Replacements in a minibinder against a Shewanella GRAM domain

A phenylalanine set among prolines in a surface loop is the most distinctive residue of this site on a GRAM domain-containing protein from Shewanella. Beside that loop lie strands carrying both hydrophobic and charged side chains, and a short glycine-methionine turn.

The target sequence: MATEYIRSTHAIVHKGMARADGRLTLTEEALCFEPLNKGFGLGPYRLPLGDIIKVETYSLPPFIPEGIKVSLSDGSYRRFVMMDAQGWARLLQETLGA

The starting binder, a 66-residue helical minibinder: LPDLTEREFQIHYMRVAIAFEQFFNGDISFDDLARNVQAEEGQMSPNDRRRLERIIVAGMRRYFAQ

Every structure here was modelled, so each effect on binding should be read as a prediction rather than a measurement. The binder's first helix made most of the starting contacts, reaching the target's strands, its Phe63 loop and its turn at Gly16 and Met17. Each candidate was made from, and compared with, the best design so far, called the parent sequence.

Y63R, in the binder's third helix, left computed binding about unchanged. The tyrosine had rested against target Pro61 and Pro62, whereas arginine kept only Pro62. Binder Arg62 gained a hydrogen bond to that proline's backbone, perhaps offsetting the loss. The parent sequence was retained.

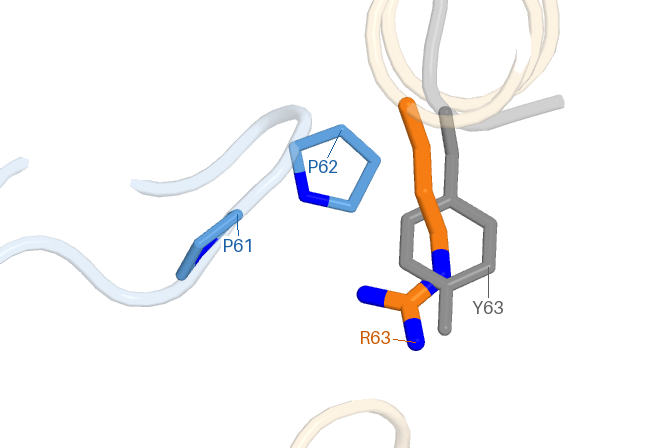
Y63R beside target Pro61 and Pro62, with the old side chain gray, the new one orange and target residues blue, as in all close-ups. Throughout, dashed lines are the polar contacts of just the one model drawn; the text follows the consensus of the predictions, so the two can differ.

A17G, in the first helix, was predicted to be tolerated. Alanine's methyl group had met target Pro65, while glycine only grazed Pro65 and Leu60. That small contact apparently mattered little, but with nothing gained, alanine stayed.

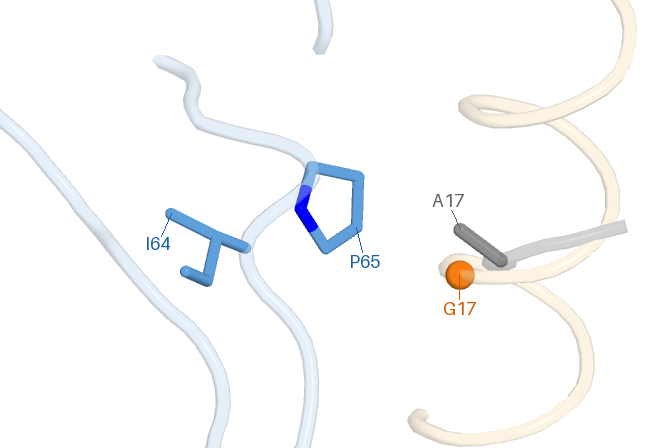
A17G with target Ile64 and Pro65.

F20Q+E40L gave a large predicted loss, and the binder could no longer be placed reliably. Phe20 in the first helix had lain against target Phe63, whereas Glu40 in the second had scarcely reached target Arg19. Trading an aromatic contact for a polar amide is the likelier cause, though neither replacement was tried alone.

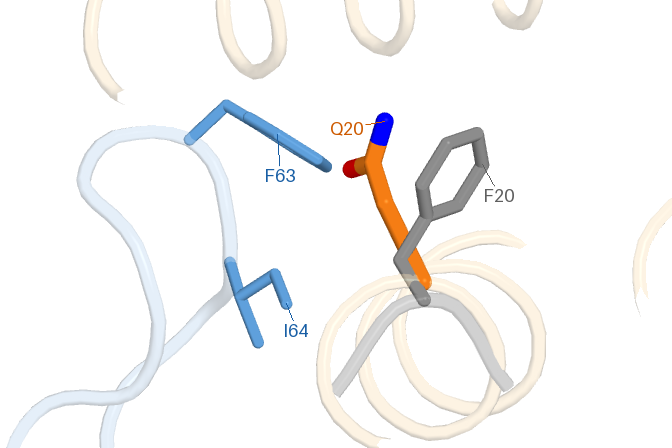
F20Q, laid onto the earlier design's pose, with target Phe63 and Ile64.

With I18V, computed binding went up. Valine, a carbon shorter, kept isoleucine's contacts with target Ile12, His14, Arg19 and Val81. Around it, binder Met14 shifted from target Ile12 to Met83, binder Arg15 reached Ile12, and binder Gln22 added a hydrogen bond to the target's Met17 backbone. The smaller side chain may have let the first helix settle better against the strands. This candidate became the parent sequence.

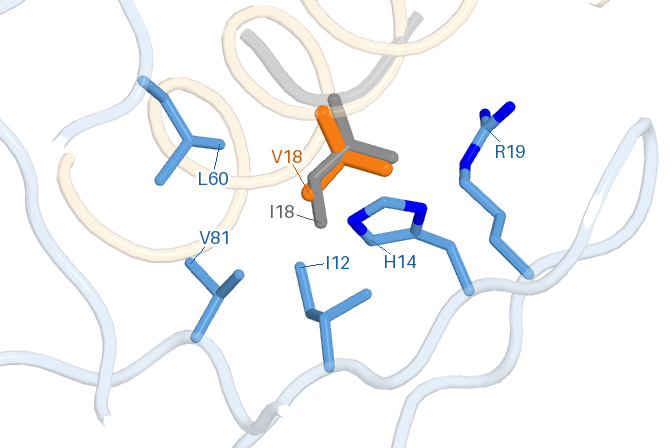
I18V among target Ile12, His14, Arg19, Leu60 and Val81.

I11A+Q22S was predicted to be severely damaging, leaving no dependable model of the complex. In the first helix, Ile11 had covered target His10, and Gln22 had hydrogen-bonded to the target backbone at Gly16, Met17 and Ala18. Both new side chains were probably too short for those roles, but their effects could not be separated.

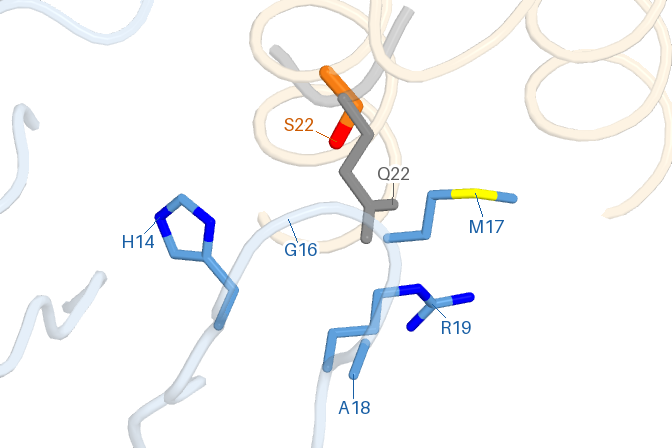
Q22S with target His14 and Gly16 through Arg19.

R7Y made the modelled interaction stronger. Near the start of the first helix, Arg7 had placed its positive charge close to target Arg23. Tyrosine removed that likely repulsion and set its ring against target Met83, and either effect could explain the gain. Although binder Gln22 lost its bond to target Met17, Tyr7 was carried forward.

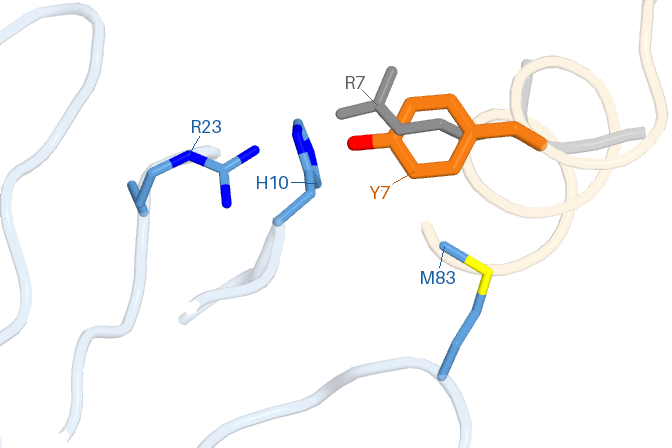
R7Y with target His10, Arg23 and Met83.

M14F sent computed binding sharply down. Phenylalanine kept the methionine's contacts with target Val81, Met82 and Met83 and also reached Glu66, but binder Glu21, further along the helix, lost hold of target His14. A rigid ring may have disturbed the helix's seating where flexible methionine could adapt. The parent sequence kept Met14.

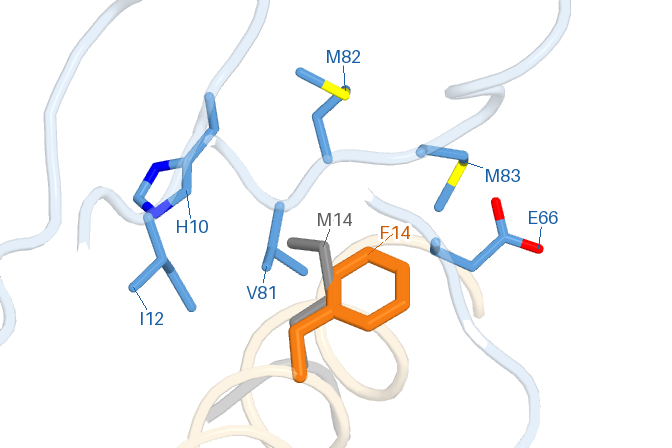
M14F among target His10, Ile12, Glu66, Val81, Met82 and Met83.

I56R, in the third helix, produced a predicted loss and was dropped. Isoleucine had only brushed target Phe63, and arginine only brushed Pro62, so direct contacts explain little. A hydrogen bond from binder Gln22 to target Arg19 also disappeared, possibly reflecting a shift in the binder's packing.

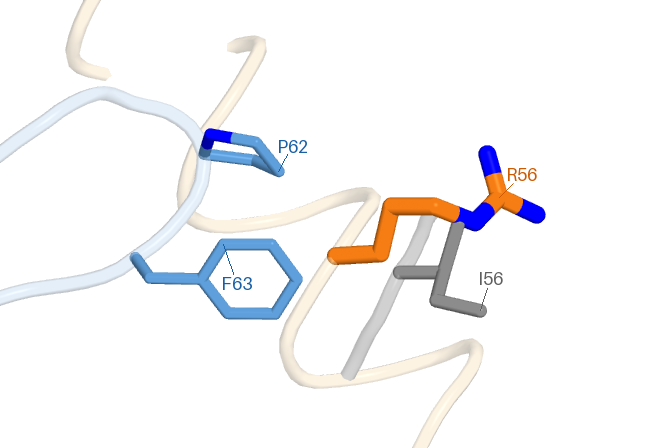
I56R near target Pro62 and Phe63.

For I11Q+Q22D, the predicted loss was large, and the binder's placement was uncertain. Ile11 had supplied a hydrophobic surface for target His10, while Gln22 had bonded to target Arg19 and the Gly16 and Ala18 backbone. Glutamine is more polar than isoleucine, and aspartate is shorter than glutamine and lacks its hydrogen-bond donor. Either replacement could have been responsible.

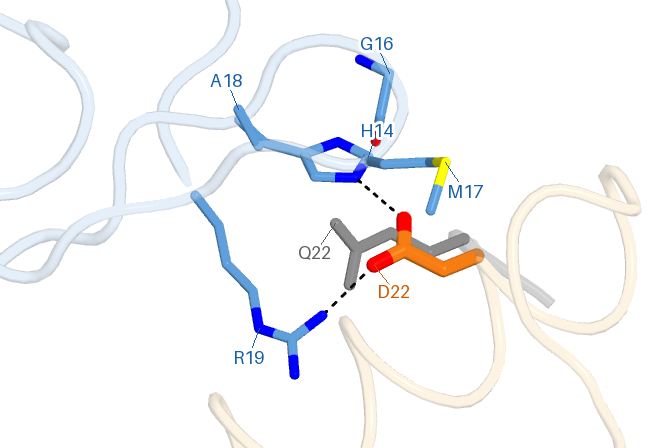
Q22D with target His14 and Gly16 through Arg19.

E21A+Y63R made the modelled interaction much stronger. Glu21 in the first helix had touched target Leu60, hydrogen-bonded to His14 and formed a salt bridge with Arg79, yet alanine merely skimmed Leu60. Binder Arg63 again kept target Pro62 and gave up Pro61. Meanwhile binder Tyr13 gained contact with target Ile64, including a backbone hydrogen bond.

Since Y63R had been neutral on an earlier parent sequence, suspicion falls on E21A, although it was never tested alone. Stripping water from a carboxylate can cost more than its interactions repay, and removing it may also have let the loop fit better. Both replacements were carried forward.

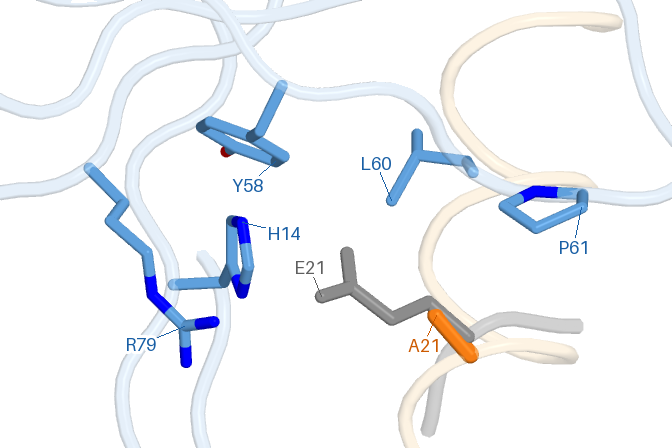
E21A with target His14, Tyr58, Leu60, Pro61 and Arg79.

Q22E+I55E brought a steep fall in computed binding. Glu22 formed a salt bridge with target Arg19 and touched Met17, but lost glutamine's bonds to the turn's backbone. In the third helix, Glu55 abandoned isoleucine's contact with target Phe63, and binder Tyr13 also let go of target Ile64. The new salt bridge evidently did not cover these combined losses.

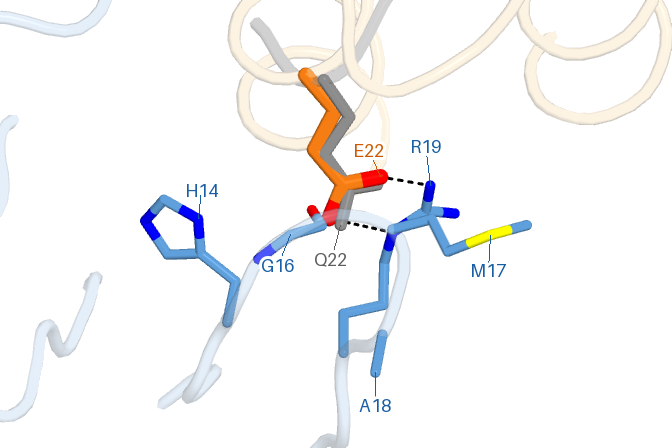
Q22E with target His14 and Gly16 through Arg19.

Under Q22L+N36S, the modelled interaction became far weaker. Leucine leaned against target Met17 and Arg19, but its side chain could not hydrogen-bond to the turn. Ser36 in the second helix preserved asparagine's bond to target Arg19. That points toward position 22 without proving it, and contacts with target His14, Leu60 and Ile64 were lost too.

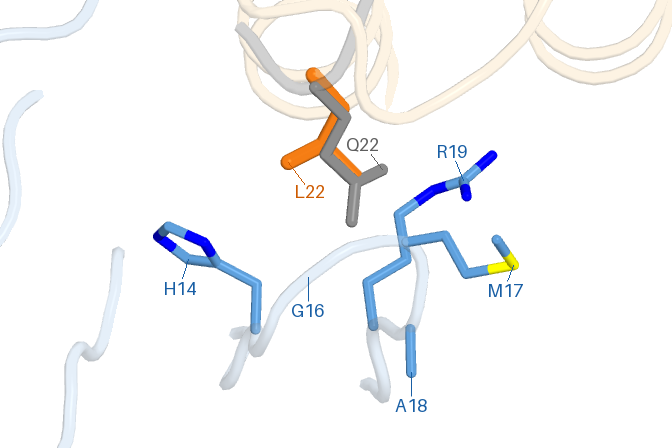
Q22L with target His14 and Gly16 through Arg19.

R63L was predicted to be damaging. Leucine touched target Pro62 just as arginine had, and the only contact lost was a distant one, between binder Asp27 and target Met17. The contacts do not really explain this result. Arg63 remained in the parent sequence.

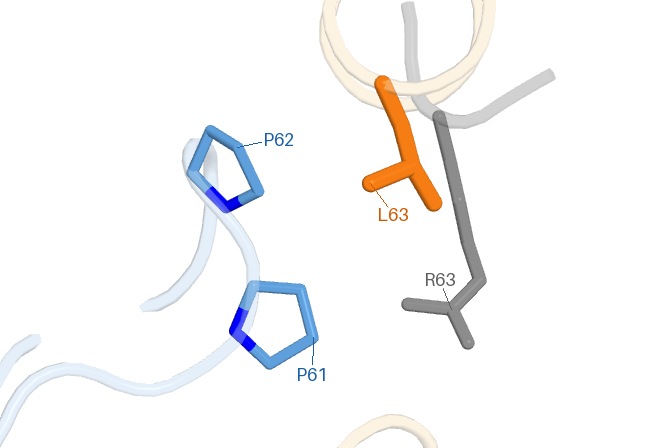
R63L beside target Pro61 and Pro62.

D27E, in the loop after the first helix, made little difference to computed binding. Aspartate had touched target Gly16 and Met17, and the longer glutamate kept only Gly16. This edge of the interface seemed to accept either acid, and aspartate was kept.

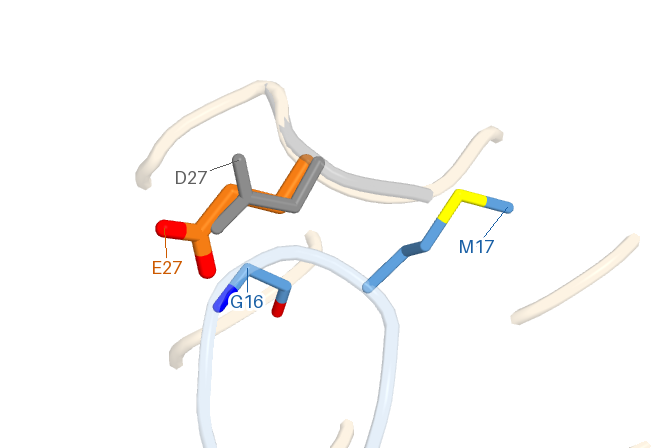
D27E beside target Gly16 and Met17.

A21F was predicted to be tolerated. Where alanine had hardly reached target Leu60, the ring lay against both Leu60 and His14. However, binder Phe24 lost target Pro62 and binder Asp27 lost target Met17, so the changes may have cancelled. Alanine stayed, and the similar showing of such different sizes fits the idea that glutamate's charge had been a burden.

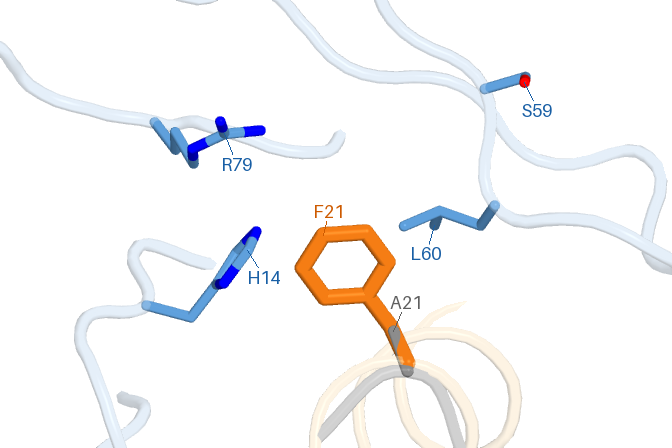
A21F with target His14, Ser59, Leu60 and Arg79.

Y13V+Q22M caused a large predicted loss. Tyr13 in the first helix had spanned target Phe63, Ile64 and Pro65 and bonded to the Ile64 backbone, whereas valine just grazed Pro65. Met22 touched target Met17 but gave up the bonds to the turn. New contacts with target Phe63 and Arg19 elsewhere did not compensate, and the loss could not be assigned to one replacement.

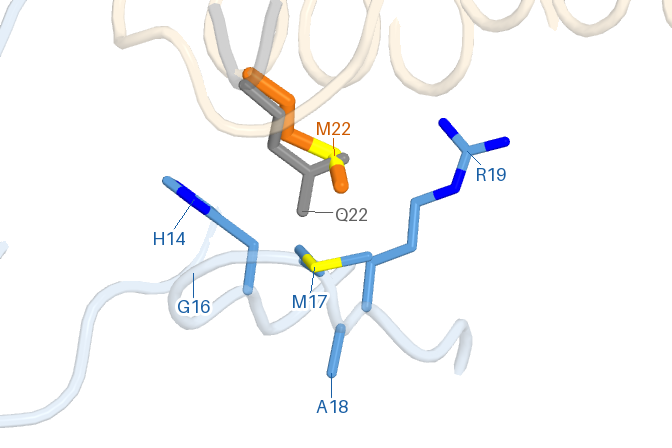
Q22M with target His14 and Gly16 through Arg19.

With Y7R+N36F, computed binding dropped heavily. Arg7 gave up tyrosine's contact with target Met83 and again faced the like charge of Arg23. Phe36 lay against target Arg19 without asparagine's hydrogen bond. The earlier gain from R7Y suggests that reversing it contributed, while the share due to N36F remained unknown.

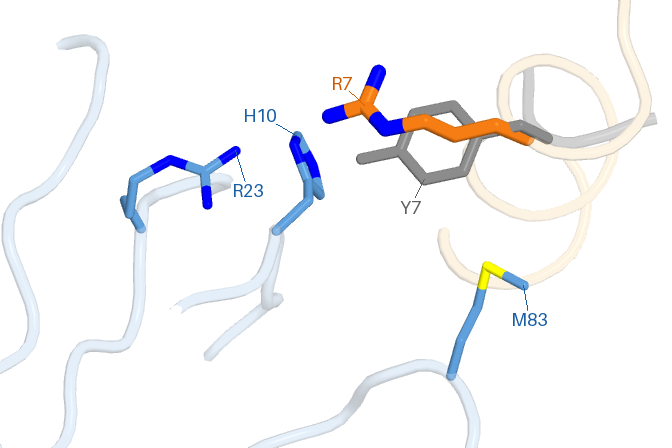
Y7R with target His10, Arg23 and Met83.

The best design overall carried R7Y+I18V+E21A+Y63R. Its interface was modelled with confidence, and its predicted binding was much stronger than that of the starting binder.

Its sequence: LPDLTEYEFQIHYMRVAVAFAQFFNGDISFDDLARNVQAEEGQMSPNDRRRLERIIVAGMRRRFAQ

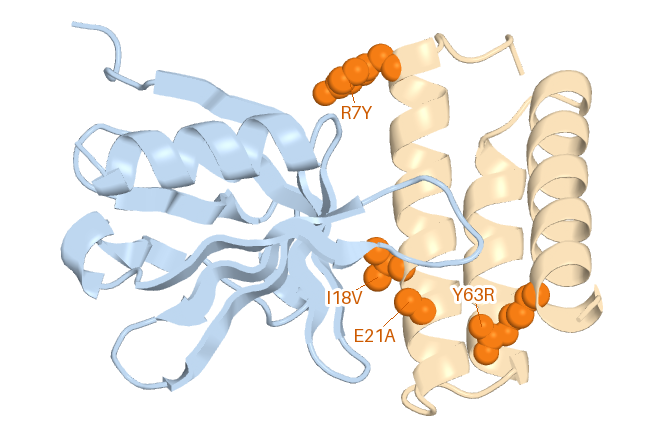
The whole final complex, with the target pale blue, the binder pale orange and the side chains that differ from the start as orange spheres.

Along the target's strands, the predictions favor a binder with tyrosine at position 7 against target Met83, flexible methionine at 14 by target Val81 and Met82, and compact valine at 18 by target Ile12 and His14. At binder position 21 they favor an uncharged side chain, small or aromatic, and at 63 arginine over leucine. Positions 17 and 27 accepted the modest replacements tried.

With less certainty, because the evidence came from paired replacements, they favor keeping binder Tyr13, Phe20 and Ile55 around the target's Phe63 loop, Ile11 against target His10, and a hydrogen-bonding residue at 36 for target Arg19. They also favor Gln22, whose amide bonded to the turn's backbone: every candidate that replaced it fared far worse, though always with another replacement present. They argue against a positive charge facing target Arg23, phenylalanine at binder position 14, arginine at 56, and trading backbone hydrogen bonds for a salt bridge or hydrophobic contact.